Target, an ArsR-family DNA-binding transcriptional regulator from Rhodobacterales: MENSYTDLDPVFRSLADPTRRAVVQRLGRGDATISELAEPFPISLPTFLKHIASLEAAGLIETIKVGRVRTCSLRPETLGAAERWFEAQRELWRGRYARLDDLLEDMQTKEDRRT

Starting antibody Fv: VH: DVQLQESGPSLVKPSQTLSLTCSVTGDSIANYGWSWIRKFPGNRLEYMGYVDLEGDSGYNPSLKSRISITRDTSKNQYYLDLNSVTTEDTATYYCANGGLQYWGQGTLVTVSA VL: DIVLTQSPATLSVTPGNSVSLSCRASQSIDDGLHWYQQKSHESPRLLIKAASERYSGIPSRFSGSGSGTDFTLSINSVETEDFGMYFCQQKYSEIFTFGGGTKLEIK

This is the structural model for those sequences.
Amino acid sequence: MENSYTDLDPVFRSLADPTRRAVVQRLGRGDATISELAEPFPISLPTFLKHIASLEAAGLIETIKVGRVRTCSLRPETLGAAERWFEAQRELWRGRYARLDDLLEDMQTKEDRRT
Amino acid sequence: DVQLQESGPSLVKPSQTLSLTCSVTGDSIANYGWSWIRKFPGNRLEYMGYVDLEGDSGYNPSLKSRISITRDTSKNQYYLDLNSVTTEDTATYYCANGGLQYWGQGTLVTVSA
Amino acid sequence: DIVLTQSPATLSVTPGNSVSLSCRASQSIDDGLHWYQQKSHESPRLLIKAASERYSGIPSRFSGSGSGTDFTLSINSVETEDFGMYFCQQKYSEIFTFGGGTKLEIK
Repeated sequence: MENSYTDLDPVFRSLADPTRRAVVQRLGRGDATISELAEPFPISLPTFLKHIASLEAAGLIETIKVGRVRTCSLRPETLGAAERWFEAQRELWRGRYARLDDLLEDMQTKEDRRT
Repeated sequence: DVQLQESGPSLVKPSQTLSLTCSVTGDSIANYGWSWIRKFPGNRLEYMGYVDLEGDSGYNPSLKSRISITRDTSKNQYYLDLNSVTTEDTATYYCANGGLQYWGQGTLVTVSA
Repeated sequence: DIVLTQSPATLSVTPGNSVSLSCRASQSIDDGLHWYQQKSHESPRLLIKAASERYSGIPSRFSGSGSGTDFTLSINSVETEDFGMYFCQQKYSEIFTFGGGTKLEIK
């Protein structure tokens, strides 16, 4: 089996944390420094840097360091793989919903004849 | 932008529980963390603790047995309860976002018989 | 427990002169230090983040420097609106702590 696809495990593991999801959401509005990203959270600097490292290791963000300042940017192509996976699940559910509609319509017809 | 407003009693008797509410507007409190800070007479600031975006709390060890910080995301409010107060708990109490960027205006609470 | 020691406790200055305020940490906190200003009857106002990053809307006469254990807030050409209390705050440990403050007053 070829391992040519984006590995979604690191992406889902990293996004399974509300703080990291909030960081990704904020970066969707533009680049930010580490200190700017940390502002809404009561999280120590070392702990927050672990969150950033997790996001970077998963390929969800990239950082550029100039002196002591690190600026973070979103890598949207990494999210694309997860987005395609979710869309595939929606497509499967749409098919099941259509079959359920057919079943309910058939049940209503039978109920009407009995009365 | 995010705005914070403290509310609650200005006078509490010793041994009672001090209960304060922070009302937040401009964003959902479920998305971020939130803090309580107090300033004593004589201008000493003390970080009291937080509630995070998962609803878990962390407290200053000096207060751990007496303090509770909770939230209600449906009301967009979070709360401070400080049990068994003494006159040494007289202070101005502030709510703030998690990293102390935005602060409420503060509310003075006097603990007096 | 990370102790922040601010000095001097009080600093008297004539408007137009420049000043430096010191904050010393009991252990290295890298650049995990914030500076706040609090004027009478107001809430604390964030001035400097991460030792040296000026917060949005803060005048350029305010600057921060230092890392590790020794930090400085500098105010070039102090204005009358700058008088009040100044606090440092560490964001390196799980529970934040504040320095004791420096009062900046008119000479």

The site centers on the target's Pro40–Ser44 loop and the helical residues beside it, notably Glu39 and Leu45. The heavy chain meets Glu39 through Pro42 and reaches Pro18, while the light chain spans Thr33 to Pro46 and reaches Arg68. Numbering is sequential along each chain. All structures and effects here come from computational prediction, not measurement.

The first candidate is heavy G99L with light A51W. Heavy Gly99 makes backbone hydrogen bonds with target Glu39 and Phe41; light Ala51 has no steady contact. The pair is predicted to diminish binding sharply, and the complex cannot be placed reliably. Leucine may crowd the backbone pairing, though the tryptophan could also be responsible.

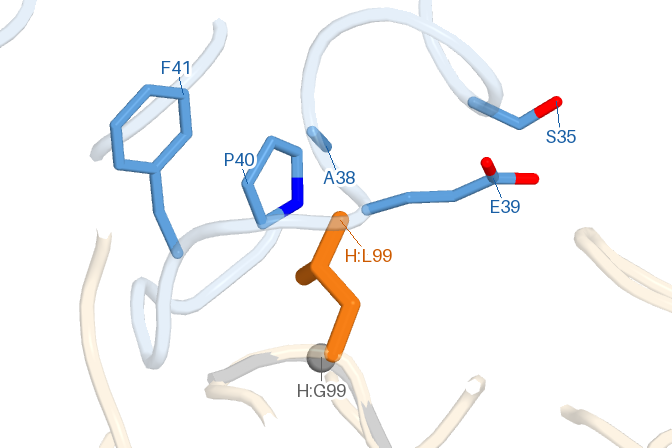
Heavy G99L overlaid on the parent pose by target Ser35 and Ala38–Phe41, with the old side chain gray, the new one orange and target residues blue. Throughout, dashed lines are the polar contacts of just the one model drawn; some don't hold up in repeat predictions, and the text doesn't count them.

Light D31L/G32A changes two CDR-L1 residues that graze target Leu45, with Asp31 also brushing Arg68. The calculation favors this candidate, which becomes the parent sequence. Light Leu31 packs against Arg68 and Ala32 against Leu45, although light Lys91 loses its hydrogen bond to the target's Ala38 backbone. Added nonpolar contact plausibly explains the gain, but the two contributions are not separated.

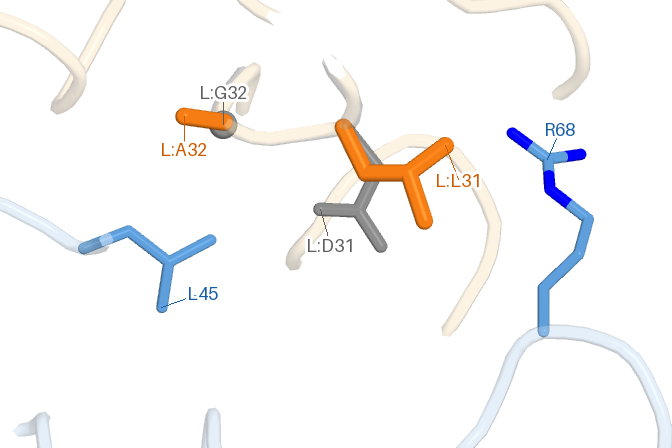
Light D31L/G32A with target Leu45 and Arg68.

Light F96L replaces a ring resting on target Pro42 and Ile43. By the model, this candidate is much less likely to bind. Leu96 holds no steady contact, and heavy Gly99 loses its hydrogen bond to Phe41, which instead engages heavy Leu53 and light Lys91. Leucine is probably too short to support the loop as the ring does.

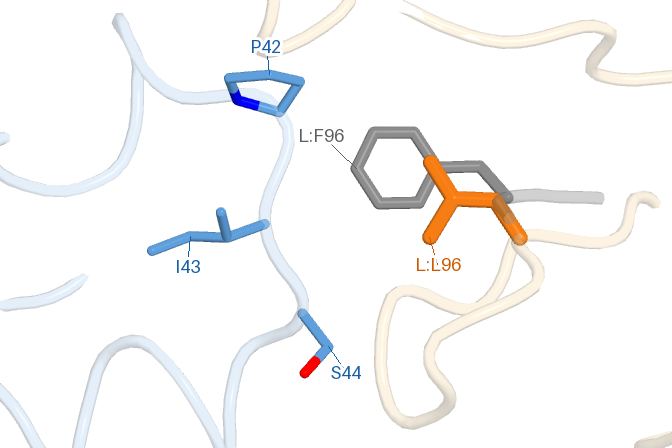
Light F96L with target Pro42, Ile43 and Ser44.

In heavy Y32F/G99S, the tyrosine being replaced lies against target Pro40, and the glycine pairs with the backbone of Glu39 and Phe41. These mutations are predicted to be very harmful, leaving no trustworthy pose. Since phenylalanine keeps the ring, I suspect the serine: even a small side chain may not fit at 99.

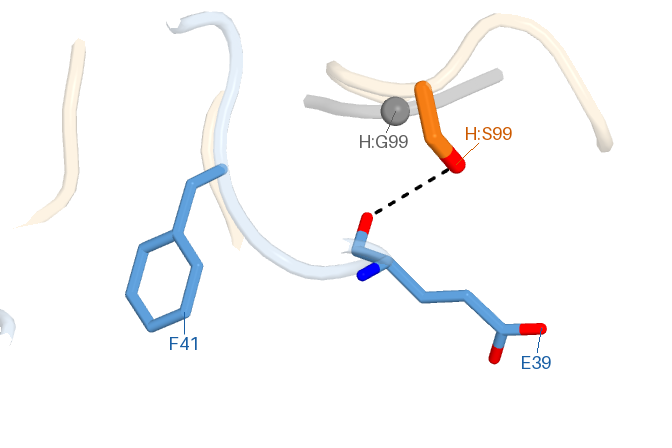
Heavy G99S with target Glu39 and Phe41.

Next comes heavy L53V/G98F. Leu53 packs against target Pro18, and Gly98 lightly skirts Glu39 through Pro42. The calculation strongly disfavors the pair and settles on no dependable arrangement. A ring at 98 could collide with the loop, while valine could fall short of Pro18.

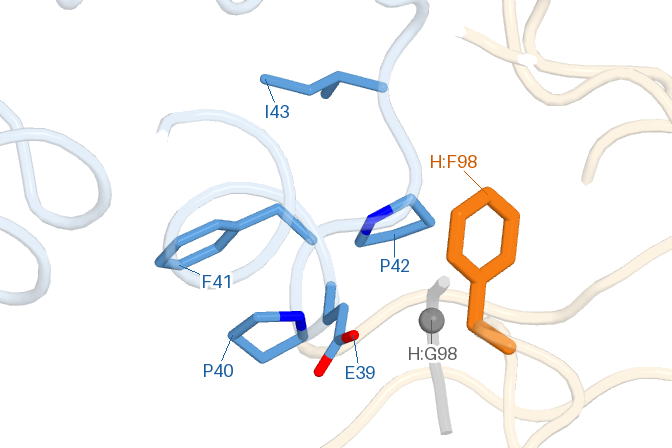
Heavy G98F with target Glu39–Ile43.

Light S93D puts a charge where serine only brushes target Ser44. It is predicted to be harmless but no improvement, so the parent sequence stays. Aspartate makes the same glancing contact, suggesting that this position contributes little.

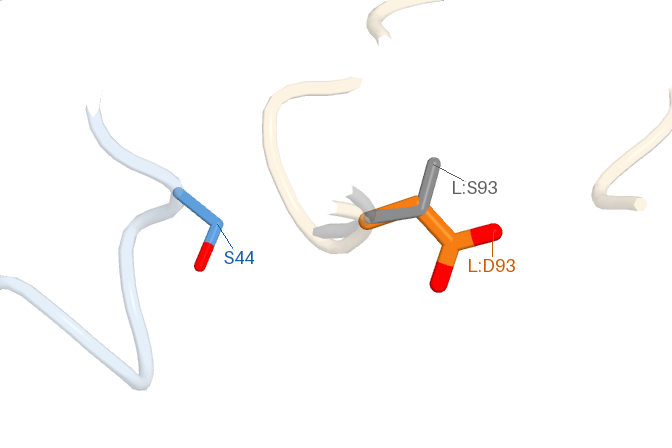
Light S93D with target Ser44.

Heavy G98I alters only the glycine alongside target Glu39–Pro42. Predicted binding diminishes greatly, and no convincing complex emerges. This single mutation shows that a change at 98 is enough for such a loss. The glycine's faint contacts probably reflect a tight space, or a backbone turn that a branched residue cannot make.

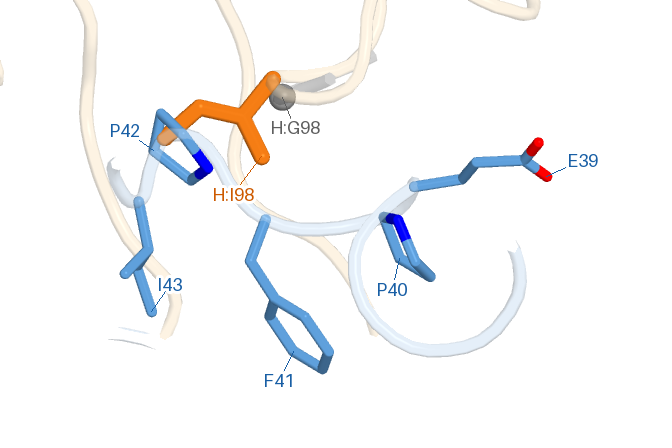
Heavy G98I overlaid on the parent pose by target Glu39–Ile43.

Heavy Y32D/G99L exchanges the ring on target Pro40 and the glycine bonded to Glu39 and Phe41. The model finds this candidate far less likely to bind and cannot position it with confidence. All the replacements of Gly99 fare alike, pointing to a need for glycine, although each comes with a second mutation.

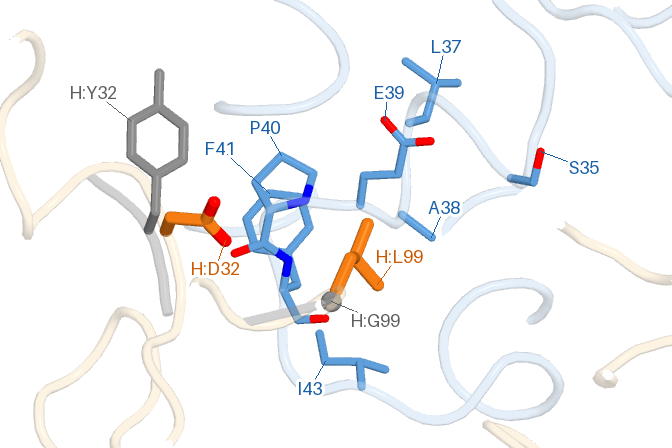
Heavy Y32D/G99L overlaid on the parent pose by target Ser35, Leu37–Phe41 and Ile43.

Heavy Y32R is then combined with light E53F. Tyr32 covers target Pro40, while Glu53 hydrogen-bonds to Thr33 and Ser35 and lies against Val69. The combination is predicted to be severely harmful, with no reliable binding geometry. Phenylalanine cannot accept those hydrogen bonds, a plausible cause, but the arginine may contribute.

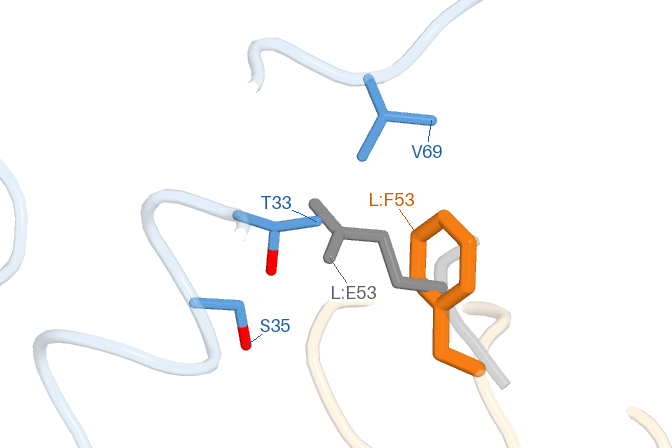
Light E53F with target Thr33, Ser35 and Val69.

Light K91R concerns a CDR-L3 lysine whose backbone pairs with that of target Leu45. The mutation is predicted to boost binding and joins the parent sequence. Arg91 keeps that pairing, packs against Ala38 and adds hydrogen bonds to the backbone of Ala38, Phe41 and Ile43. Its guanidinium offers several donors at once, which likely suits the carbonyls exposed where the target helix ends and turns.

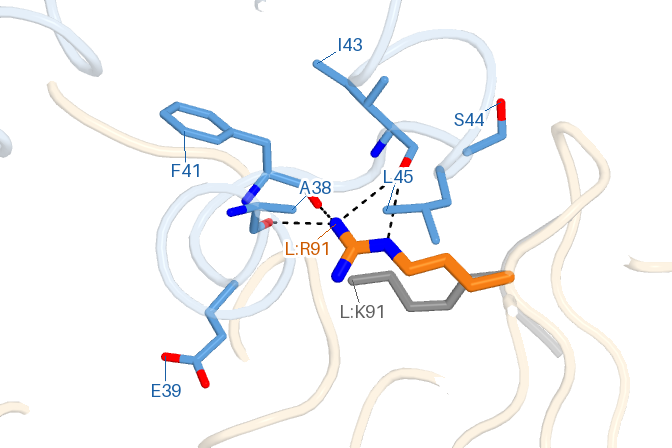
Light K91R with target Ala38, Glu39, Phe41 and Ile43–Leu45.

Heavy Y32G with light E94D removes the ring over target Pro40 and shortens an acid grazing Ser44. The calculation is indifferent, and neither is kept. Gly32 hardly reaches Pro40, Asp94 brushes Ser44 and Thr47, and heavy Gly99 loses its bond to Phe41. The ring seems dispensable here, which shifts suspicion toward the partner mutations in the earlier Tyr32 candidates.

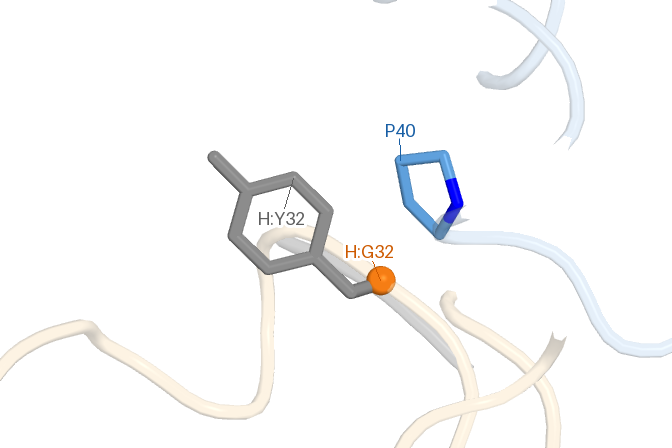
Heavy Y32G with target Pro40.

Another candidate pairs heavy Q101N with light E94H. Gln101 packs against and hydrogen-bonds to target Glu39; Glu94 is only just in reach of Ser44. Predicted binding is essentially unchanged, so the parent sequence stands. Asn101 preserves both interactions, His94 remains peripheral, and heavy Leu53 picks up contact with Phe41. Apparently either amide can serve Glu39.

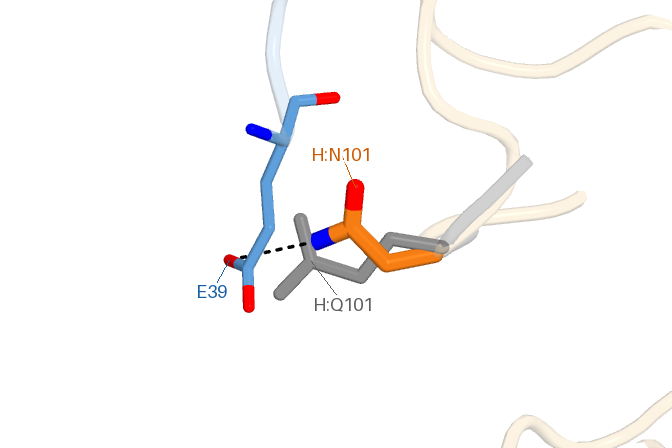
Heavy Q101N with target Glu39.

Heavy N31P with light Y55H changes two marginal residues, near target Phe41 and Glu39 respectively. Together they are predicted to be helpful, and both are carried forward. Pro31 skims Ala22 and Phe41, and His55 still only grazes Glu39. Light Glu53 actually loses its packing on Val69 and approaches the like-charged Glu36. The contacts do not explain the gain; proline might stiffen CDR-H1, but neither mutation is tested alone.

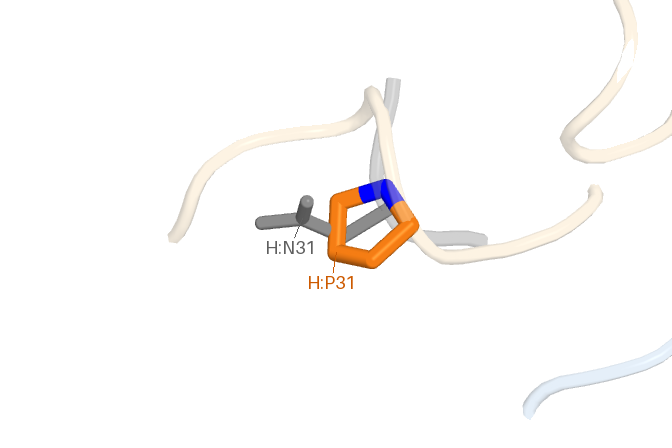
Heavy N31P, with no target residue close enough to draw.

Light A32G restores glycine where alanine packs against target Leu45. The reversion is predicted to be harmless, without benefit, and alanine stays. Contact with Leu45 becomes faint, so the methyl seems to matter little now. That hints that light Leu31 drove the earlier gain, though the background has since changed.

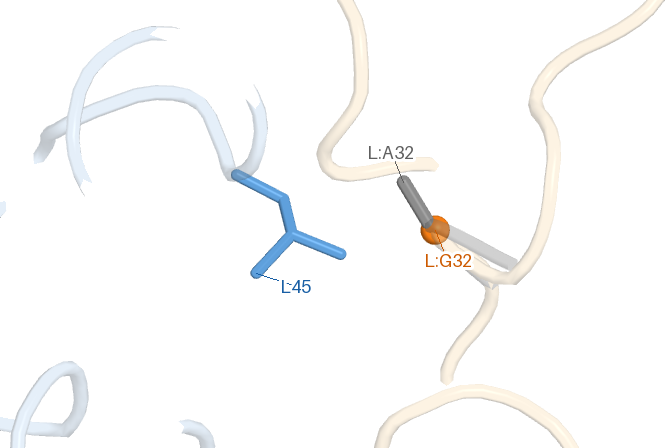
Light A32G with target Leu45.

Heavy G98L with light R91F replaces the glycine beside target Glu39–Pro42 and the arginine bonded to the backbone of Ala38, Phe41, Ile43 and Leu45. This candidate is heavily disfavored by the calculation and yields no credible pose. Either mutation could suffice: leucine adds bulk where isoleucine was not tolerated, and phenylalanine has no side-chain donors.

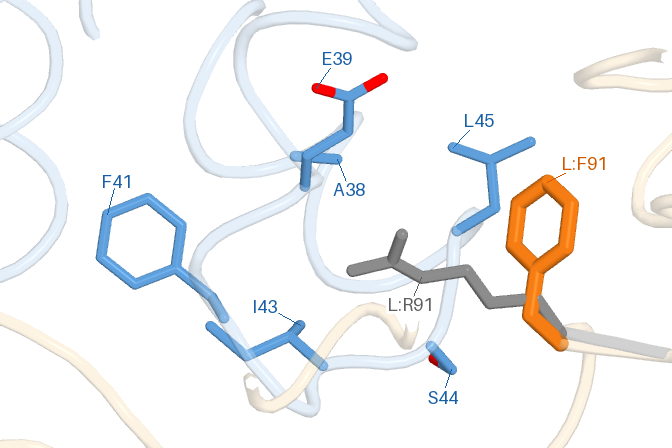
Light R91F overlaid on the parent pose by target Ala38, Glu39, Phe41 and Ile43–Leu45.

The best design carries heavy N31P and light D31L/G32A/Y55H/K91R. It has a confidently modelled interface and is predicted to bind far better than the starting antibody.

Final sequence: VH: DVQLQESGPSLVKPSQTLSLTCSVTGDSIAPYGWSWIRKFPGNRLEYMGYVDLEGDSGYNPSLKSRISITRDTSKNQYYLDLNSVTTEDTATYYCANGGLQYWGQGTLVTVSA VL: DIVLTQSPATLSVTPGNSVSLSCRASQSIDLALHWYQQKSHESPRLLIKAASERHSGIPSRFSGSGSGTDFTLSINSVETEDFGMYFCQQRYSEIFTFGGGTKLEIK

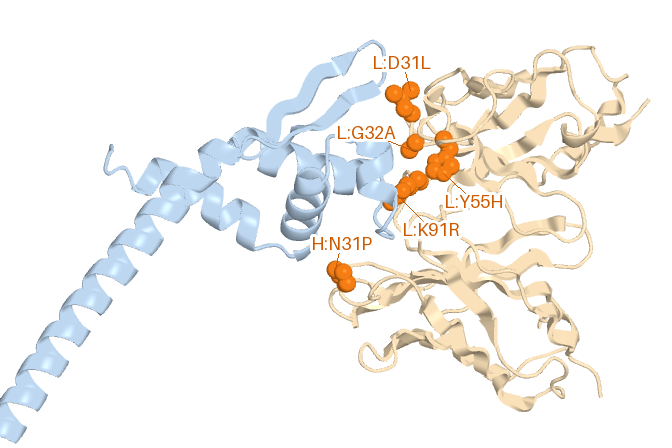
The final complex, with the target pale blue, the antibody pale orange and the side chains changed from the start as orange spheres.

The predictions favor a binder that grips the target's backbone from Ala38 to Leu45. They want arginine at light 91 to donate hydrogen bonds, an aromatic ring at light 96 over Pro42 and Ile43, and glycine at heavy 98 and probably 99, letting CDR-H3 lie against the loop. Target Glu39 is served by either amide at heavy 101 and a salt bridge from light Lys49. An acceptor at light 53 for Thr33 and Ser35 looks worth keeping, as does nonpolar character at light 31 and 32. Heavy Pro31 and light His55 are favored as a pair, while light 93 and 94 appear tolerant and the heavy Tyr32 ring optional. The changes to avoid are added bulk at heavy 98 and 99, a smaller side chain at light 96 and, less certainly, nonpolar replacements at light 53 and 91.